# A nanobody against a DUF3168 domain-containing protein

The surface covered by this nanobody lay on a DUF3168 domain-containing protein from Streptosporangiaceae. It comprised a helical face of mostly small or nonpolar side chains and a loop rich in glycine and alanine, bordered by an aspartate and two arginines.

Target: MSHIADADPIPAAIAHLSADPELTAKLGGPGRVGAAHRPPYPRLRVRPAVGGTEDLRTHRVGVPLRLEALDSLERPVGEERLKRIIHLALAVLAALPEIPLEPGEPIITEVTSSGGGPVPEADGRLRWIGNALIAAHPG

Starting nanobody: QLQLVESGGGLVQAGGSMRLSCAASGSGSVIWMGWHRQAPGKQRELVAAIHDGGTYYDDSVKGRFTISRDNTKNTVYLQMNSLKVEDTAVYYCARTDLQGYELEIYWGQGTQVTVSS

In silico complex, binder last:
């Protein structure tokens, strides 16, 4: 029996972002994608944003994601590389509806992206922001 | 507990070849396996990686190094040809697993590769 809890696209999004070779190269290695704000940097932080939708009758979700390319304070890679990280990440997400599903992944029906840009943190750490909305339902 | 066991390092003359192996034990949701290297005084850098959708190579090793894995997906190999002195480093096997919303990286103990002129 399908449950709306089985519609969560975030683990699938992280898995596919993490598997992209070009994005991994721009991040400086594997293991740099996830919800945490922690070293090593640069890293891509992926978290749900406010304003998602859940249709309990159809088990369909709309999940807004905030993506942050977080730079190192000690050895910054710079704005241009952070921007490239975000653009690659959005391209990976945009392709998800076209990719064959892995067992246990939800069905991703649509991905749209929206505006972002550079936003420094209070401690001076540079970051570049991207936004995406993922529509999904249980597989 | 996941363990990564590396083998194959050592001393080799410039222009020579060497093959590194890494066997992983344990289970998990593997995203990547691959090789990083760290020369003295430098940061650890990704050399090559493999996942179900393809391979990655750093520009400095393209055409000289080849990553592969066996059909069980528990062992990865790095074939290193046309070795240069600048390839001298400690080489680390790495495996990346997805746990919840976070990737965890597991490292081997490292194996020294020394390329002499």
């Amino acid at each position: 029996m399908s449950h709306i809890a089985d519609a969560d696209p975030i683990p699938a999004a992280i898995a596919h972002l993490s598997a992209d070779p070009e994005l991994t190269a721009k991040l400086g290695g594997p293991g740099r994608v996830g919800a945490a704000h922690r070293p090593p940097y640069p890293r891509l932080r992926v978290r749900p944003a406010v304003g998602g939708t859940e249709d309990l009758r159809t088990h369909r979700v709309g999940v807004p994601l905030r993506l942050e390319a977080l730079d190192s304070l000690e050895r910054p890679v710079g704005e241009e590389r952070l921007k490239r990280i975000i653009h690659l990440a959005l391209a990976v997400l945009a392709a998800l509806p076209e990719i064959p599903l892995e067992p246990g992944e939800p069905i991703i029906t649509e991905v749209t992206s929206s505006g972002g840009g550079p936003v420094p943190e209070a401690d001076g750490r540079l970051r570049w922001i991207g936004n995406a909305l993922i529509a999904a339902h249980p597989g | 507990q996941l363990q990564l066991v590396e083998s194959g390092g050592g001393l080799v003359q410039a222009g020579g070849s060497m093959r590194l192996s890494c066997a992983a034990s344990g289970s998990g949701s593997v995203i990547w396996m691959g090789w990083h290297r760290q020369a003295p005084g430098k940061q650890r850098e990704l050399v090559a990686a493999i996942h179900d959708g393809g391979t990655y190579y750093d520009d400095s090793v393209k055409g000289r190094f080849t990553i592969s894995r066996d059909n069980t997906k528990n062992t990865v190999y790095l074939q290193m040809n046309s070795l240069k002195v600048e390839d001298t480093a400690v080489y680390y096997c790495a495996r990346t697993d997805l746990q919840g919303y976070e990737l965890e990286i597991y490292w081997g103990q490292g194996t020294q590769v020394t390329v002499s002129s």

Numbering is sequential along each chain and follows no antibody scheme. Every change was made in the binder, and each mutant was compared with the incumbent, the best design up to that point. All structures and binding effects were computed rather than measured, and may be mistaken.

## p.Tyr101Gly

Tyr101, in CDR3, lay against target Ile10, Pro11 and Ile14, hydrogen-bonded to Asp8 and shared a backbone hydrogen bond with Ala35. The glycine mutant was dropped, being predicted to bind worse. It could not be placed reliably on the target, but losing the ring probably removed a nonpolar anchor.

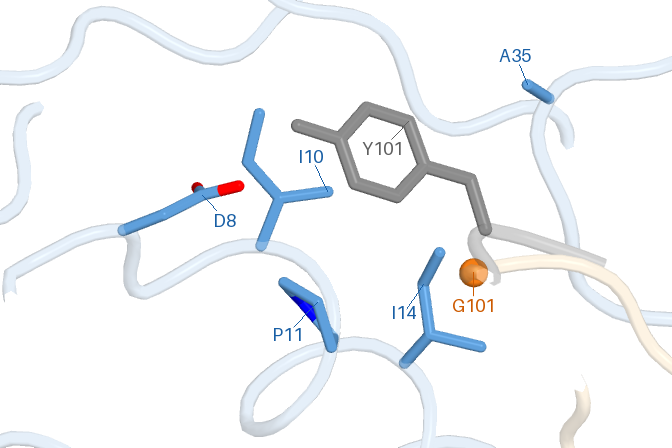
p.Tyr101Gly laid onto the earlier design's pose, with the old residue gray, the new orange, and target Asp8, Ile10, Pro11, Ile14 and Ala35 blue. Dashes in these pictures mark polar contacts in a single prediction; the description keeps to bonds found in a majority of the models.

## p.Ile105His

Ile105, in CDR3, only grazed target Gly31. Carrying histidine there, the binder was expected to attach less firmly. No dependable binding geometry emerged, and so slight an original contact did not explain the loss.

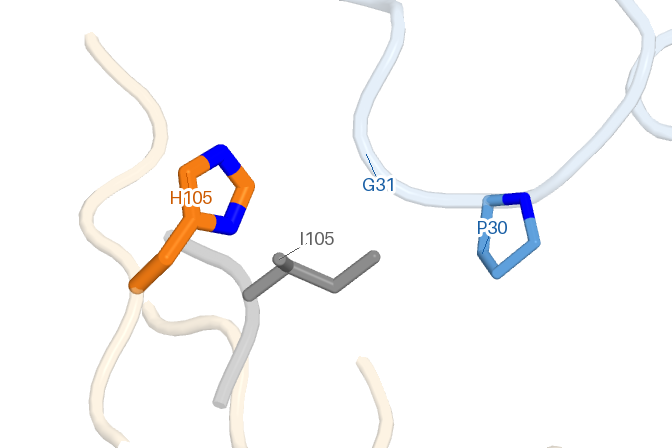
p.Ile105His beside target Pro30 and Gly31.

## p.Leu103Ile

Leu103, in CDR3, touched target Ile14, Ser18, Gly31 and Val33, and its backbone hydrogen-bonded to Arg38. Predicted binding by the isoleucine mutant surpassed that of the incumbent, and the change was kept. Ile103 retained all these contacts except Val33. Branching nearer the backbone may have steadied CDR3 or fitted better between the target's helix and loop.

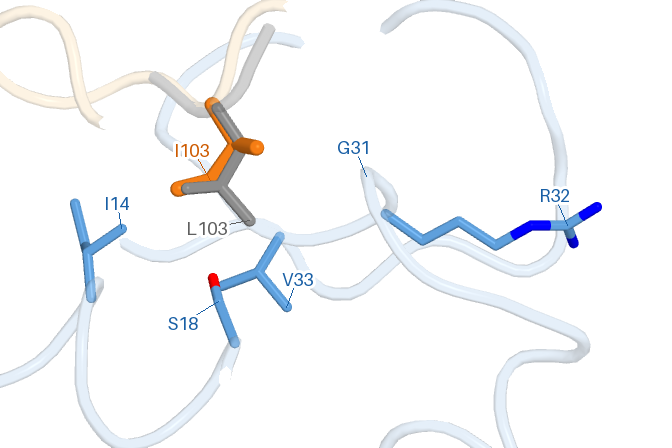
p.Leu103Ile among target Ile14, Ser18, Gly31 and Val33.

## p.Thr96Tyr

Thr96, in CDR3, scarcely reached target Gly31. The tyrosine mutant won on predicted affinity by a wide margin and became the incumbent. Tyr96 covered target Pro30 and Gly31, while binder Tyr56 gained contact with Gly28 and Gly29 and a hydrogen bond to the Gly28 backbone. Binder Glu102 lost its packing against target Arg38. Proline and glycine offer good seating for a flat ring, which plausibly explained the gain.

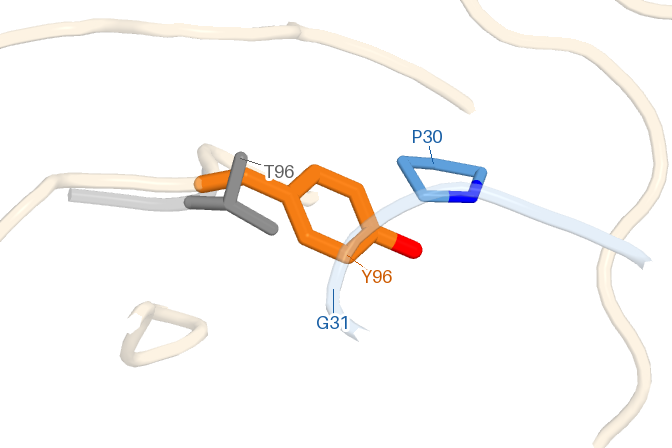
p.Thr96Tyr beside target Pro30 and Gly31.

## p.Tyr56Phe

Tyr56, in CDR2, now rested on target Ala25, Gly28 and Gly29 and hydrogen-bonded to the Gly28 backbone. Phenylalanine brought neither gain nor loss in predicted binding, so tyrosine stayed. Phe56 kept the packing without the hydrogen bond, suggesting that the hydroxyl added little.

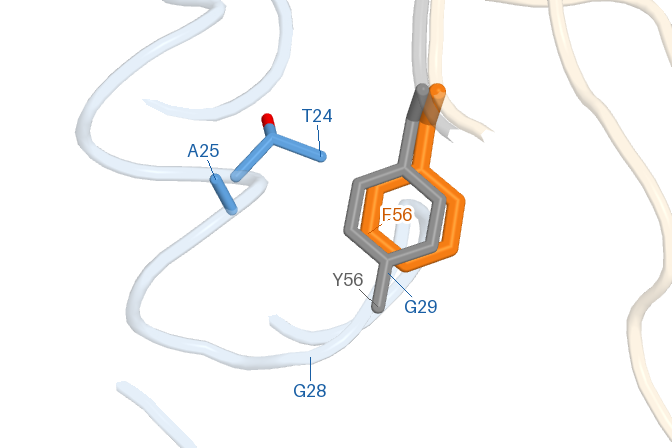
p.Tyr56Phe beside target Thr24, Ala25, Gly28 and Gly29.

## p.Ile103Tyr

Ile103 sat against target Ile14, Ser18 and Gly31. With tyrosine in its place, the binder was predicted to attach less firmly, and isoleucine remained. Tyr103 kept the backbone bond to target Arg38 and hydrogen-bonded to Ser18, but left Ile14, and the contacts of binder Leu98 and Glu102 shifted. The ring was probably too bulky for this site.

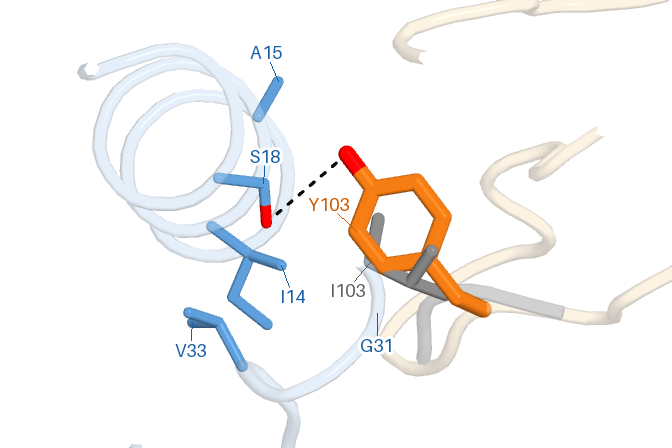
p.Ile103Tyr among target Ile14, Ala15, Ser18, Gly31 and Val33.

## p.Tyr96Met and p.Glu104Asp

Tyr96 covered target Pro30 and Gly31, and Glu104, also in CDR3, formed a salt bridge with target Arg38. Computed binding by the double mutant trailed far behind that of the incumbent. Met96 still touched both loop residues, but the shorter Asp104 lost the bridge, and binder Ile31, Tyr56 and Tyr101 lost some packing. The missing ring, the acid's reduced reach or both could have been responsible.

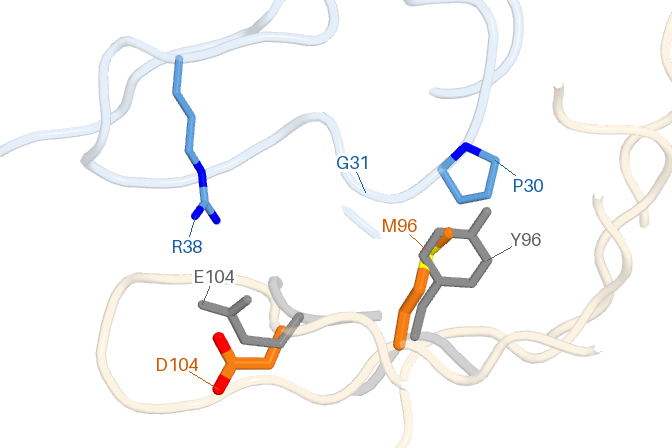
p.Tyr96Met and p.Glu104Asp with target Pro30, Gly31 and Arg38.

## p.Ile31Val

Ile31, in CDR1, met the target helix at Ala15, Ser18 and Ala19. The valine mutant tied with the incumbent on predicted affinity and was not adopted. One carbon smaller, Val31 gave up only Ala15, a contact that seemed dispensable.

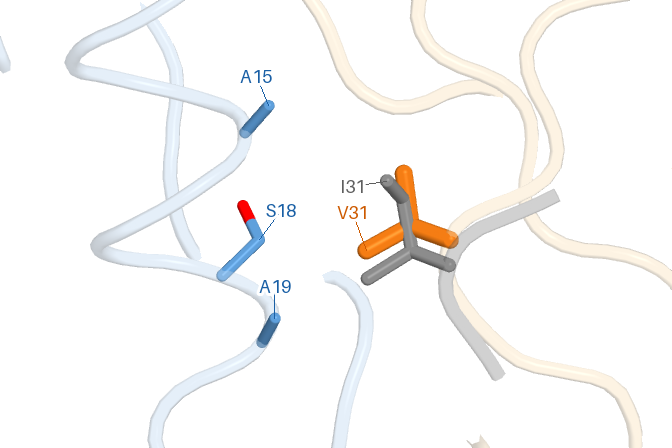
p.Ile31Val beside target Ala15, Ser18 and Ala19.

## p.His51Tyr

His51, in CDR2, leaned on target Ala19 and hydrogen-bonded to its backbone. The tyrosine mutant was set aside as a weaker binder in the prediction. Tyr51 touched target Ala19 and Pro21 but made no hydrogen bond. The larger ring may have been awkward to accommodate against the helical surface.

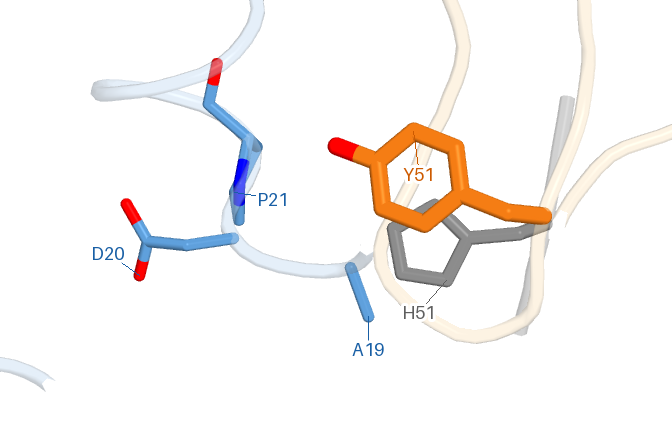
p.His51Tyr beside target Ala19, Asp20 and Pro21.

## p.Tyr96Met and p.Tyr101Phe

Tyr96 lay over target Pro30 and Gly31, while Tyr101 contacted target Asp8, Ile10, Pro11, Ile14 and Ala35. Carrying both changes, the binder was expected to attach far less firmly. Its placement was too uncertain for new contacts to be read. Phenylalanine lacks the hydroxyl needed for the hydrogen bond to Asp8, but that cost could not be separated from losing the ring at position 96.

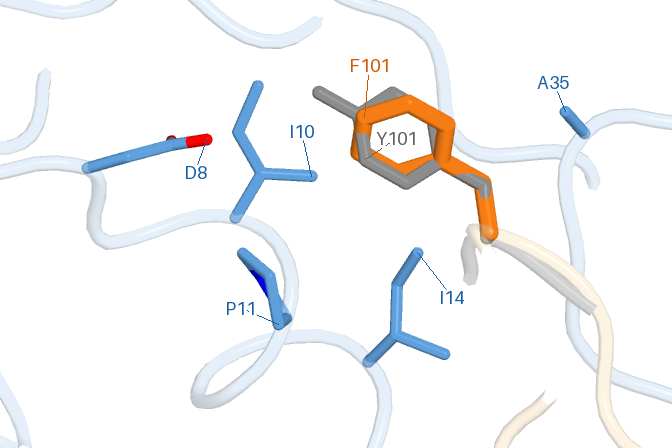
p.Tyr101Phe with target Asp8, Ile10, Pro11, Ile14 and Ala35.

## p.His51Gly and p.Gln99Val

His51 held target Ala19 through packing and a hydrogen bond, whereas Gln99, in CDR3, had no lasting contact with the target. Modelled binding by this mutant surpassed that of the incumbent, and both changes were carried forward. Neither new residue engaged the target consistently, so contacts did not explain the gain. Less crowding or a more favorable loop shape was possible, but neither change could be credited alone.

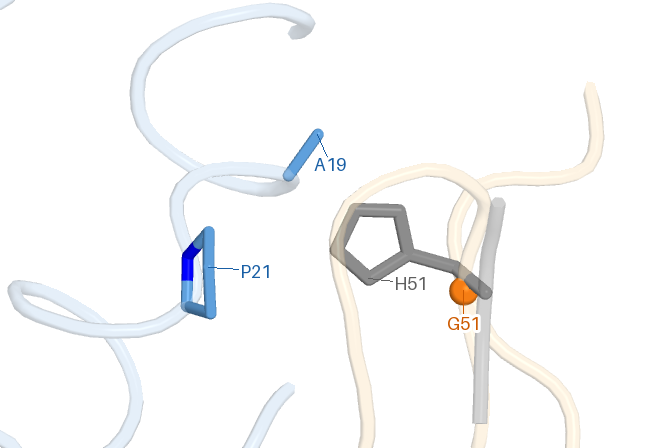
p.His51Gly beside target Ala19 and Pro21.

## p.Gly53Ser

Gly53, in CDR2, just brushed target Pro21. The serine mutant drew level on predicted affinity, and glycine stayed. Ser53 settled against Pro21, but this small added contact apparently brought no net benefit.

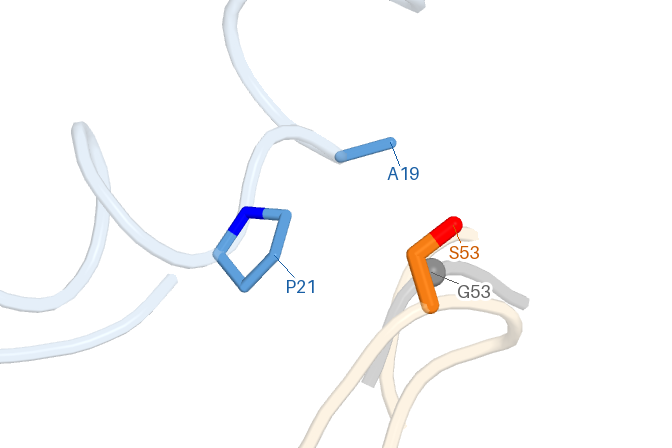
p.Gly53Ser beside target Ala19 and Pro21.

## p.Leu98Phe

Leu98, in CDR3, rested on target Pro11 and Ile14. The phenylalanine mutant was dropped, with far worse predicted binding. Phe98 kept both contacts and added target Ala15, but binder Ile31 lost Ala15 and binder Ile103 lost Ile14. The ring probably gained its room by displacing neighbors from the helix.

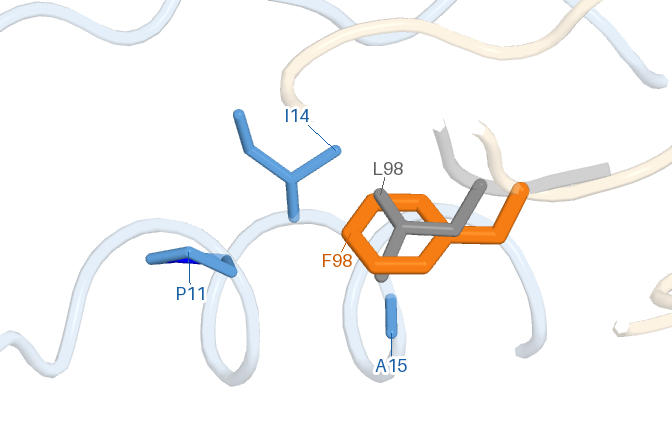
p.Leu98Phe beside target Pro11, Ile14 and Ala15.

## p.Tyr96Ile

Tyr96 spanned target Pro30 and Gly31. Carrying isoleucine instead, the binder was predicted to hold much less firmly. Ile96 reached only Pro30. Despite some added packing elsewhere, binder Tyr101 and Ile103 no longer pressed against target Ala35 and Ile14, respectively. Hydrophobicity alone seemed a poor substitute for a broad ring.

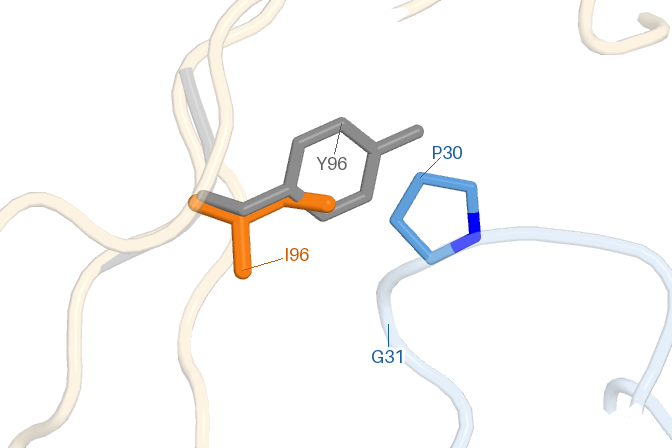
p.Tyr96Ile beside target Pro30 and Gly31.

## p.Gly54Phe and p.Tyr56Asn

In CDR2, Gly54 made glancing contact with target Pro21, and Tyr56 covered target Ala25, Gly28 and Gly29. Predicted binding by the double mutant fell far short of the incumbent's. Phe54 lay against target Ala19 and Pro21, while Asn56 merely skimmed Ala25 and Gly29. Since phenylalanine had been tolerated at position 56, loss of that ring was a plausible cause, although replacing the flexible Gly54 might also have strained the loop.

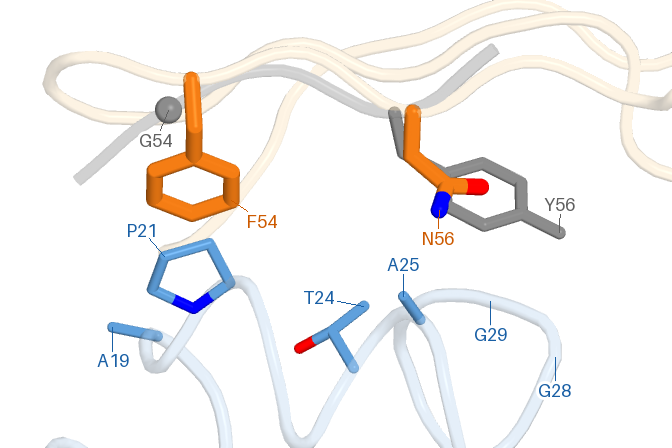
p.Gly54Phe and p.Tyr56Asn with target Ala19, Pro21, Ala25, Gly28 and Gly29.

## p.Tyr96Val

The incumbent's Tyr96 still lay across target Pro30 and Gly31. The valine mutant lost heavily on computed affinity. Val96 touched only Gly31, and binder Tyr101 lost packing with target Ile14 and Ala35, although binder Leu98 and Ile103 gained some. Like threonine and isoleucine, valine was probably too short to span this part of the loop.

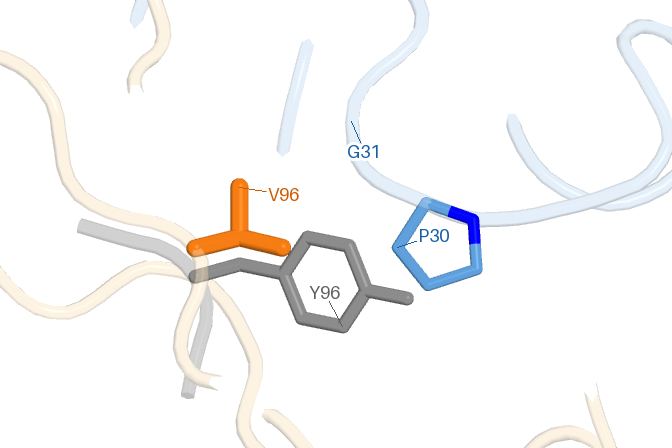
p.Tyr96Val beside target Pro30 and Gly31.

## p.Ile103Leu and p.Glu104Leu

Ile103 contacted target Ile14, Ser18 and Gly31, and Glu104 paired with target Arg38. This mutant was predicted to bind worse and was discarded. Leu103 lost Ile14, the uncharged Leu104 found no steady partner, and binder Tyr101 lost packing with target Ala35. Leucine had already proved less favorable at position 103, so the cost of the missing salt bridge remained uncertain.

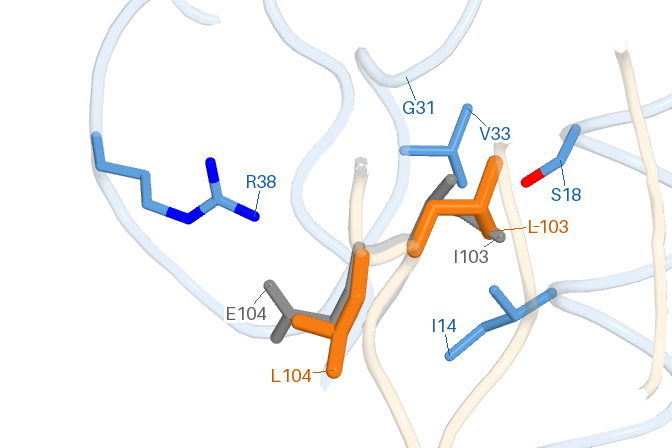
p.Ile103Leu and p.Glu104Leu with target Ile14, Ser18, Gly31, Val33 and Arg38.

## The final design

The best design carried p.His51Gly, p.Thr96Tyr, p.Gln99Val and p.Leu103Ile. It was predicted to bind far better than the starting nanobody, and its interface was modelled with confidence.

Final nanobody: QLQLVESGGGLVQAGGSMRLSCAASGSGSVIWMGWHRQAPGKQRELVAAIGDGGTYYDDSVKGRFTISRDNTKNTVYLQMNSLKVEDTAVYYCARYDLVGYEIEIYWGQGTQVTVSS

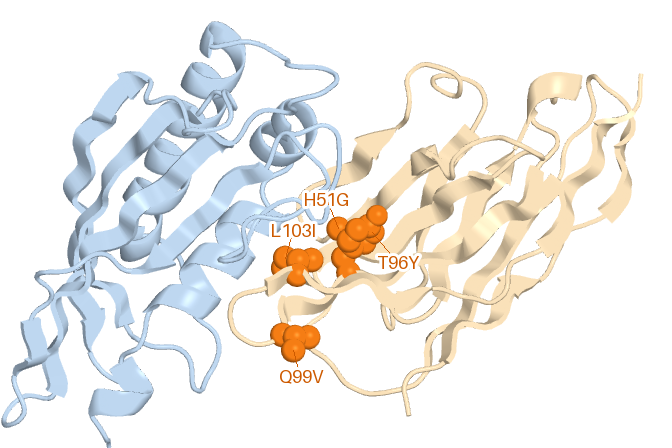
The whole final complex, with the target pale blue, the binder pale orange and side chains differing from the start as orange spheres.

## What the target asked of a binder

The predictions favored aromatic rings over the target's glycine-rich loop: tyrosine at binder position 96, across Pro30 and Gly31, and tyrosine or phenylalanine at 56. Against the target helix they favored medium-sized aliphatic side chains, namely binder Leu98, Ile103 and either isoleucine or valine at 31. Binder Tyr101 linked that helix to target Asp8 and Ala35. Gly51 and Val99 were favored as a pair, without steady contacts of their own.

Binder Glu102 formed salt bridges with target Arg38 and Arg43, and binder Trp32 hydrogen-bonded to the backbone of target Ser18 while touching Pro21, Thr24 and Pro30, though neither was varied. Glutamate also appeared preferable at binder position 104, which was changed only alongside other positions.

The predictions disfavored short branched residues at binder position 96, bulky rings at 98 and 103, tyrosine at 51, glycine at 101 and histidine at 105. An added contact or hydrogen bond did not by itself improve predicted binding, and fit among neighboring side chains seemed to matter more.